Designing a minibinder against the transcription elongation factor GreA

The site on the bacterial transcription elongation factor GreA poses a problem of mixed chemistry. Oily side chains lie among lysines, small polar residues and exposed loop backbone, so a binder has to cover nonpolar surface without stranding groups that would rather be in water.

The target sequence is: MSEKNYMTKEKYRELEENLKKMQTKGRREIAQKIGDARSHGDLSENADYDAAKEEQGLFEMKIAKLSQLLSNAEIIDPSDFPDDKVYILSYVKVLNKKVNKEMTFQLVSAAEADFEKNKISVNSPLGRALMGKAIGDEAEMVAPAGTIKYEILDITKP

The starting design, a helical minibinder of 84 residues, is: GAEKQVKALKQYFKNPEELEKLYKKAKKGKFDPKAFEKLLKEYRKDPKAKDYVYDVQGFLQVFFHELGIPEKTSDELIDTLKNQ

Folding the sequences together gives this model.
Amino acid sequence: MSEKNYMTKEKYRELEENLKKMQTKGRREIAQKIGDARSHGDLSENADYDAAKEEQGLFEMKIAKLSQLLSNAEIIDPSDFPDDKVYILSYVKVLNKKVNKEMTFQLVSAAEADFEKNKISVNSPLGRALMGKAIGDEAEMVAPAGTIKYEILDITKP
Amino acid sequence: GAEKQVKALKQYFKNPEELEKLYKKAKKGKFDPKAFEKLLKEYRKDPKAKDYVYDVQGFLQVFFHELGIPEKTSDELIDTLKNQ
Repeated sequence: MSEKNYMTKEKYRELEENLKKMQTKGRREIAQKIGDARSHGDLSENADYDAAKEEQGLFEMKIAKLSQLLSNAEIIDPSDFPDDKVYILSYVKVLNKKVNKEMTFQLVSAAEADFEKNKISVNSPLGRALMGKAIGDEAEMVAPAGTIKYEILDITKP
Repeated sequence: GAEKQVKALKQYFKNPEELEKLYKKAKKGKFDPKAFEKLLKEYRKDPKAKDYVYDVQGFLQVFFHELGIPEKTSDELIDTLKNQ
């Protein structure tokens, strides 16, 4: 069973356009780099060629990942959700009362999770704890050896 | 307290003994932010780390707070978990 990647219509269009650019302009640029590396004489020619081929492989992996993300995409409209409950793609501001620290996360599918950008998977312990909560609710993240309690301060649509 | 957070954190690290050593030093007033940074960089390198990084973030926030570590230092150390 394929895992769904939830996104807005605008995000889908953005990713689709990026994929088209990678498949056309991006592949053309990589082919040019390979051709240039082969035409440069001297000791570094083979090293440049090997580096270009490695770049090609990584680039094709990026194309494959993005293509799969889009093939499993399910477009949702956040305006269909209540403003006062946490749902997929919601931005949620929480308070860790023990340390009096505020943080904001966006709930996303597992494929879109990105700690650097504060995007949490709905399937993670924190994501599961936040789903369905309302402003003022307490969310308890349960981990194997303990729990962390957060208070929902604010919920914003994407 | 901090001992509970150490117990939780040890479950996420490949080398929990290093965490225990750093905790014992910090408990005696010998907090070593560079050694913690190194430990967190090693955690970040694990491909499975992304599955639990918010667990680790939460326990570290409480852990450093209960050790009396200044918030700025705590935040900088926890930011080590982020990739570039």

All structures here are computed, so read every effect on binding as a prediction rather than a measurement. Each variant is made from the best design so far and compared with it, and changes are always in the binder.

Q: K7 in helix 1 grazes the target's A145, and L81 in helix 5 rests on the target's F115. What do K7L and L81V do together?

A: The variant is predicted to bind worse, with no reliable placement on GreA. Valine may be too short to reach F115, but losing the lysine could also matter.

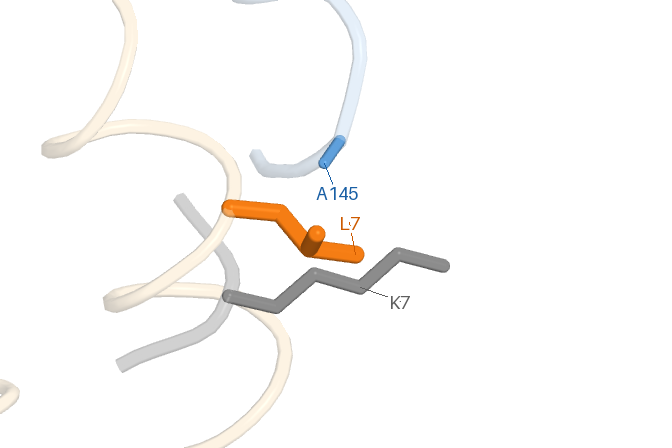
K7L is shown near the target's A145, with the old side chain gray, the new one orange and target residues blue. Each close-up shows one of several predicted models, with close polar atoms joined by dashes; the text follows the consensus of the predictions, so the two can differ.

Q: D75 in helix 5 forms a salt bridge with the target's K101. How does D75Q fare?

A: The calculation disfavors it and settles on no clear complex. Glutamine can hydrogen bond but has no charge, which suggests that the attraction to the lysine matters.

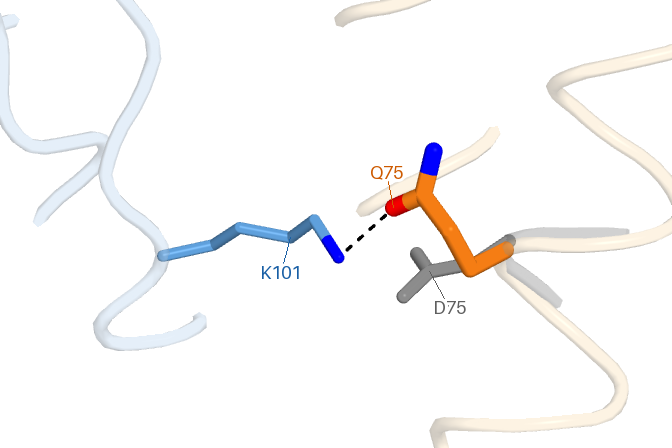
D75Q is shown beside the target's K101.

Q: F59 in helix 4 lies against the target's A143, G146 and I148, and the binder's loop residue K82 against the target's F115 and E116. What follows from F59E with K82R?

A: This is a poorer predicted binder, of uncertain orientation. Burying glutamate on a nonpolar patch is a plausible cost, though the arginine's share cannot be separated.

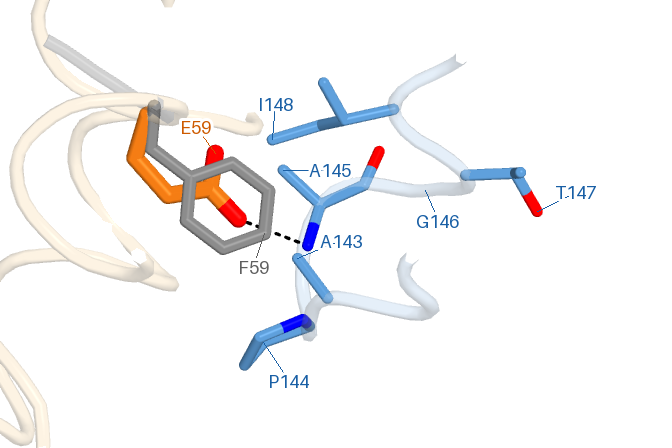
F59E is shown with the target's stretch from A143 to I148.

Q: Q61 in helix 4 hydrogen bonds to the target's N96 and touches its M103. What is the effect of Q61R?

A: It is predicted to be deleterious, and no dependable pose emerges. Arginine may be too long for the hydrogen bond, and it would bring positive charge near the target's K101.

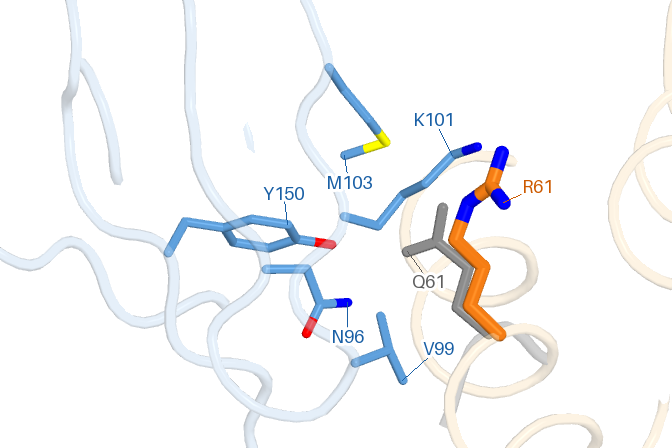
Q61R is shown among the target's N96, V99, K101 and M103.

Q: D51 in helix 4 makes no lasting contact with GreA. What happens with D51E?

A: The change is predicted to be neutral and is not kept. Glutamate just brushes the target's S121, N123 and S124, probably too lightly to count.

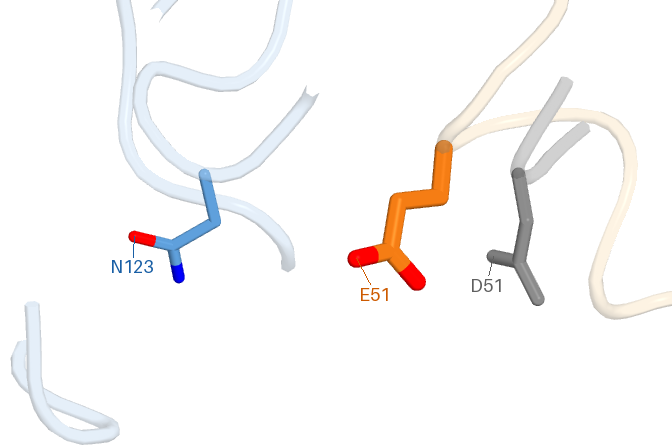
D51E is shown near the target's N123.

Q: In helix 4, Y54 sits among the target's F105, F115, I120 and L126, while H65 touches the target's V99. What do Y54M and H65F bring?

A: The modelled interface deteriorates, leaving the new contacts unresolved. Removing a ring from a hydrophobic cluster is one possible cause, and making position 65 nonpolar is another.

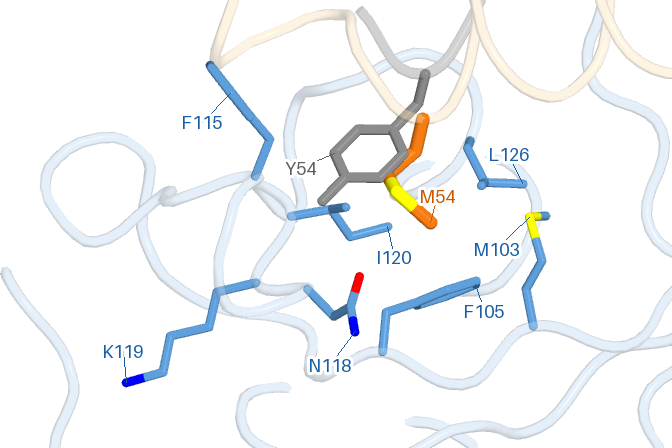
Y54M is shown with the target's F105, F115, I120 and L126.

Q: What does Y54M do alone, replacing the tyrosine in that same cluster?

A: It is also predicted to bind worse, again without a trustworthy pose, so this change suffices to do harm. Flexible methionine probably cannot match the broad face of an aromatic ring.

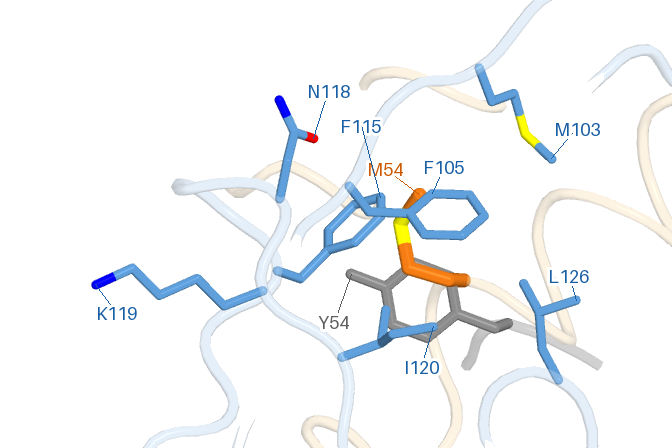
Y54M is shown amid target residues including M103, F105, F115 and I120.

Q: D55 in helix 4 touches the target's P125 and M141, F59 its A143, G146 and I148, and both L81 and K82 its F115. How do D55P, F59H, L81V and K82R fare together?

A: The calculation disfavors the set and cannot place the binder with confidence. Proline may distort the helix and histidine is more polar than phenylalanine, but no single change can be blamed.

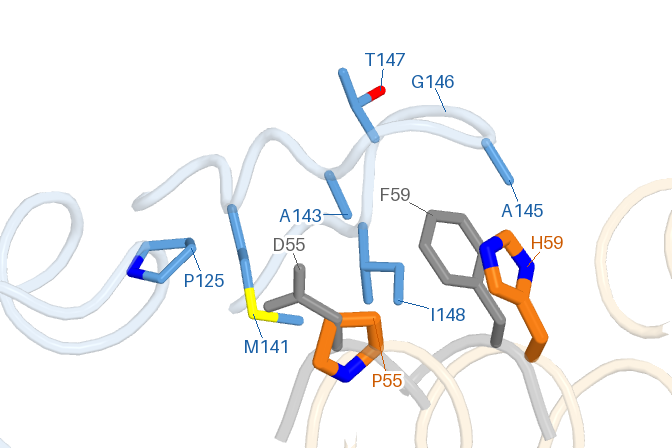
F59H and D55P are shown with the target's P125, M141, A143 and I148.

Q: V62 in helix 4 leans on the target's K98. What comes of V62F?

A: The result is a poorer predicted binder with no settled position. The ring may be too bulky beside K98, which also forms a salt bridge with the binder's E66.

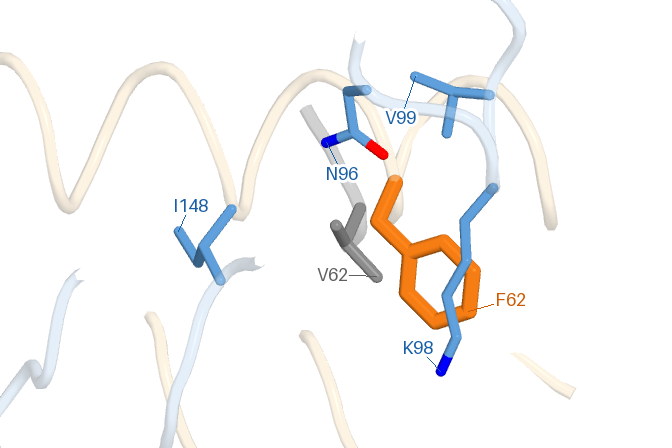
V62F is shown near the target's N96, K98, V99 and I148.

Q: The binder's Y54, Q57 and L81 all touch the target's F115, and V62 meets the target's K98. What about Y54M, Q57M, V62L and L81H at once?

A: The combination is predicted to be deleterious, and its contacts cannot be read reliably. Y54M could account for this, so little is learned about the others. The starting design remains the best design so far.

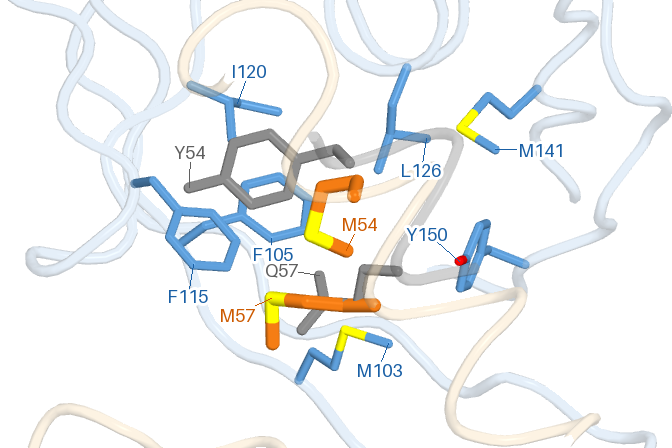
Y54M and Q57M are shown with the target's M103, F105, F115 and I120.

Q: D51 has no steady partner, and F59 covers the target's A143, G146 and I148. What do D51E and F59L do together?

A: The modelled interface improves, and both changes are carried forward. E51 reaches the target's A110, and L59 its M141 and I148. The binder's D55 gains a hydrogen bond to the backbone of the target's L126, which Y54 no longer touches, and Q57 meets the target's M103. Since D51E alone is neutral, leucine probably makes the difference, perhaps by letting the helix sit closer.

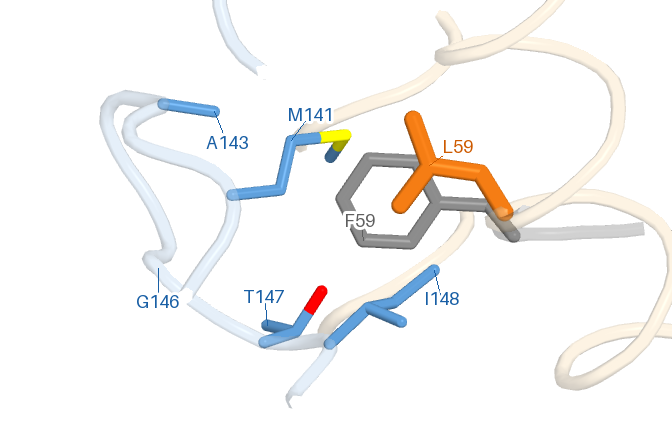
F59L is shown with the target's M141, A143, G146 and I148.

Q: Q61 now rests against the target's K101, and L81 still against its F115. How do Q61F and L81M fare?

A: This variant is predicted to bind far worse, and no convincing complex forms. Phenylalanine may crowd a polar edge of the site, although the methionine could contribute too.

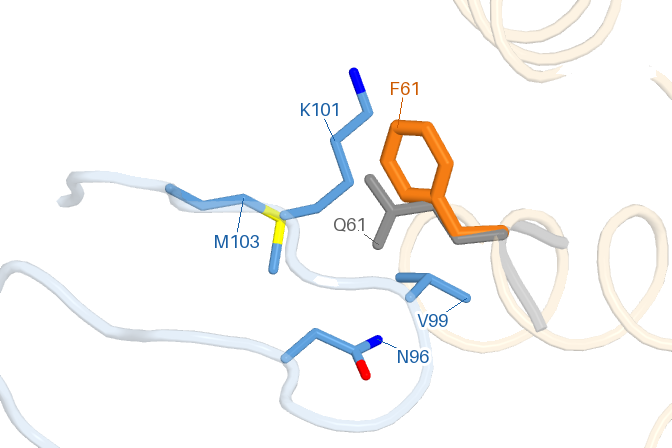
Q61F is shown among the target's N96, V99, K101 and M103.

Q: D55 touches the target's P125 and M141 and hydrogen bonds to the backbone of its L126. What happens with D55Y?

A: The calculation favors it, making this the best design so far. The binder shifts, and Y55 spreads over the target's M141, A143 and A145 through I148, hydrogen bonding to the backbone of A145 and G146. In helix 1, Q11 moves from the target's P144 to A145, which the binder's Y12 also engages. This wider grip on the loop seems to outweigh the contacts lost, including that of L59 with the target's M141.

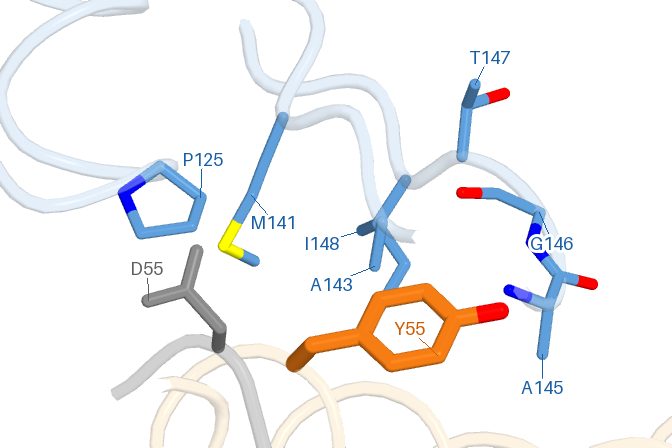
D55Y is shown with the target's P125, M141, A145, G146 and I148.

Q: V53 in helix 4 presses on the target's F115. What is the effect of V53G?

A: The modelled interface deteriorates sharply. Glycine hardly reaches F115, the binder's Q57 loses that ring too, and Y12 loses its hydrogen bond to the target's A145, although L59 gains contact with the target's I148. Valine probably supports the packing here, and glycine may also loosen the helix.

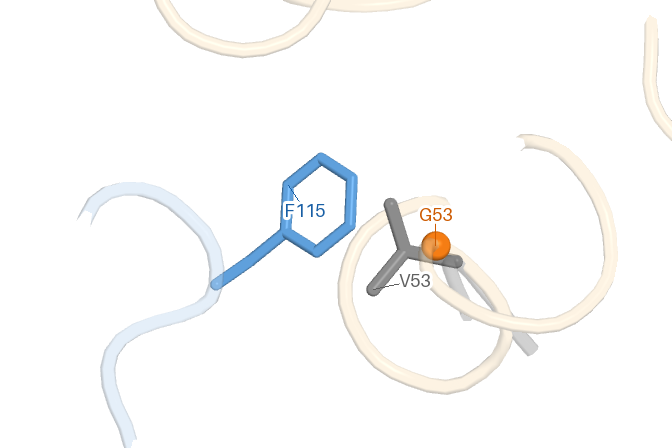
V53G is shown beside the target's F115.

Q: Y54 now contacts the target's F105, F115, I120, L126 and M141. What does Y54F do?

A: Predicted binding is about the same, so tyrosine stays. Phenylalanine holds much the same cluster, trading the target's M141 for N118. The ring appears to matter more than the hydroxyl.

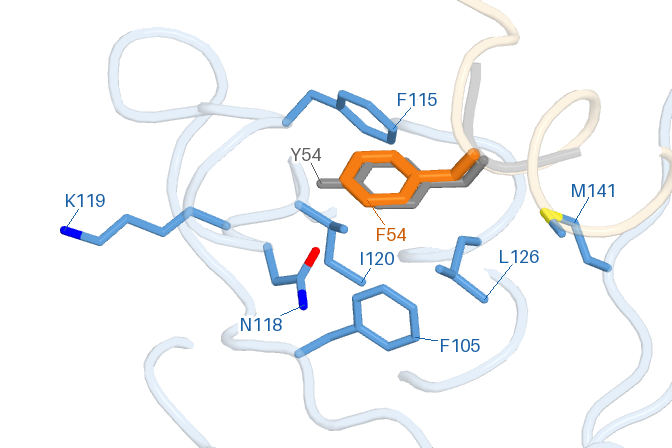
Y54F is shown with the target's F105, F115, N118, I120 and L126.

Q: L59 at this point only skims the target's I148. What comes of L59M?

A: It gives a better predicted binder and is kept. Methionine settles against I148, while Y55 gives up its hydrogen bond to the backbone of the target's G146. The longer, flexible side chain likely spans a gap that leucine leaves.

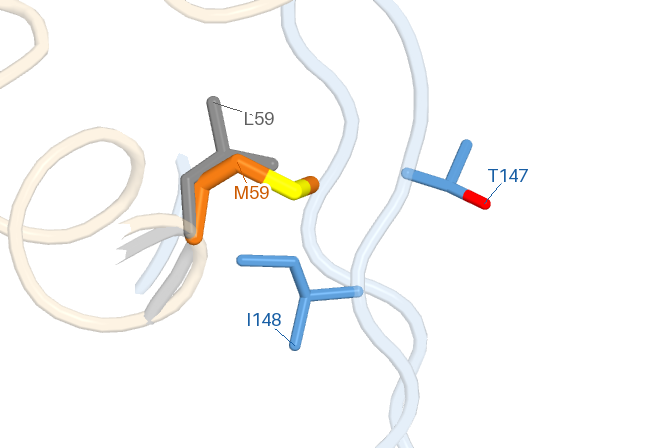
L59M is shown near the target's T147 and I148.

Q: Q5 in helix 1 grazes the target's K98, V53 touches its F115, Y55 covers its M141 and the loop around A145, and Q57 meets its M103 and F115. What follows from Q5Y, V53G, Y55D and Q57M?

A: The variant is predicted to bind better, and all four changes are carried forward. The binder shifts again, and Y5 lies on the target's I148 and hydrogen bonds to the backbone of its T147. D55 returns to the target's P125 and M141, bonding to S124 and the L126 backbone. M57 keeps the glutamine's partners, and G53 scarcely reaches the target's F115, but the binder's K50 gains a backbone-to-backbone hydrogen bond with F115. K4 and K7 replace the binder's Q11 and Y12 on the target's A145.

One reading is that Y5 takes over part of the role of Y55, while glycine lets the backbone approach F115. No change can be credited separately, but V53G, so costly alone, is accommodated in this company.

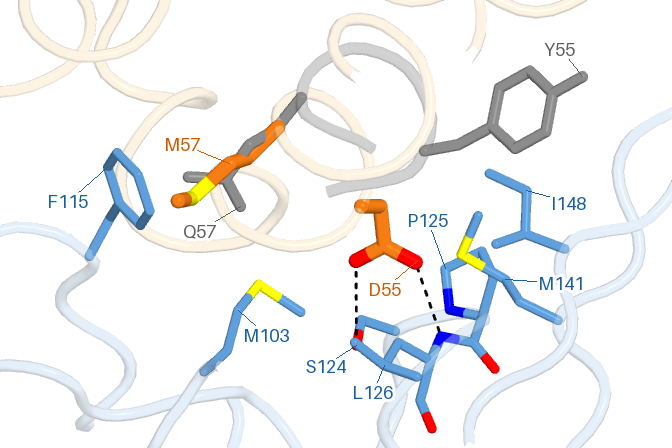
Y55D and Q57M are shown with the target's M103, F115, S124, P125, L126 and M141.

Q: Y54 now lies among the target's M103, F105, F115 and I120 and hydrogen bonds to its N118. How does Y54Q fare?

A: The calculation disfavors it. Glutamine keeps the N118 bond and touches F115 and I120, but loses M103 and F105. Hydrogen bonds from D55 to the target's S124 and from K82 to its F115 backbone also disappear. As with methionine, the missing ring is the likely cause.

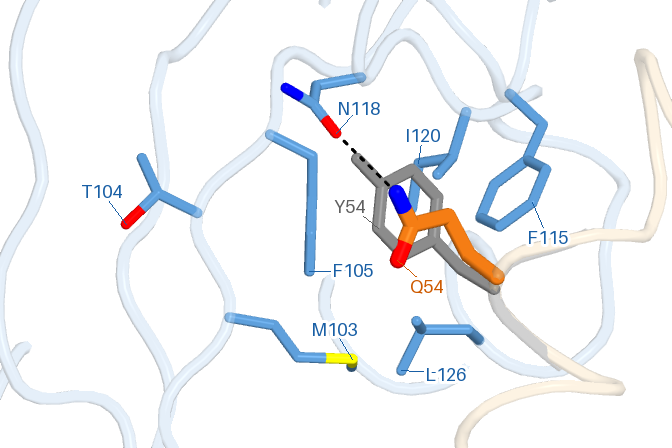
Y54Q is shown with the target's M103, F105, F115, N118 and I120.

The best design overall differs from the start by Q5Y, D51E, V53G, Q57M and F59M. It is predicted to bind far better than the start, and its interface is modelled with confidence.

Its sequence is: GAEKYVKALKQYFKNPEELEKLYKKAKKGKFDPKAFEKLLKEYRKDPKAKEYGYDVMGMLQVFFHELGIPEKTSDELIDTLKNQ

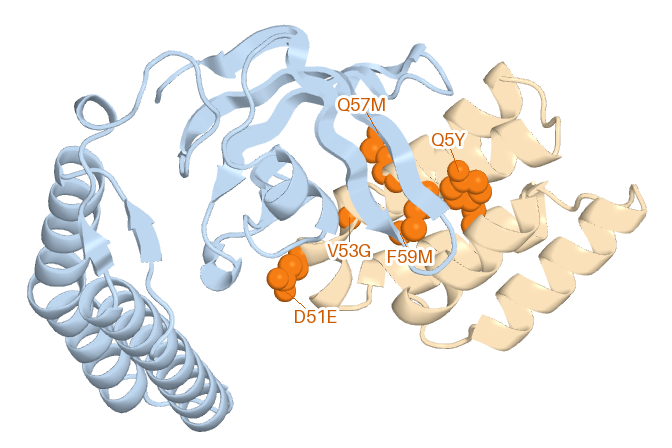
The whole final complex is shown with the target pale blue, the binder pale orange and the side chains that differ from the start as orange spheres.

The predictions favor a binder whose helix 4 carries the interface. Position 54 wants an aromatic ring, tyrosine or phenylalanine, against the target's F105, F115 and I120. Position 59 does best with a flexible nonpolar side chain, methionine, by the target's M141 and I148. Position 55 can take aspartate, bonding to the target's S124 and L126, or tyrosine, reaching the loop around A145. The best design pairs the aspartate with tyrosine at position 5 and sets M57, L81 and K82 around the target's F115. At the edge, the binder's acidic E66, E71 and D75 meet the target's K98 and K101.

The predictions argue against removing the ring at 54, neutralizing 75, or placing arginine at 61 or phenylalanine at 62. Polar residues at 59, proline at 55, phenylalanine at 61 and replacements for L81 appear only in disfavored combinations, so the case against each is weaker. Glycine at 53 is best avoided as a lone change, since it is favored only alongside other changes and a shift in pose.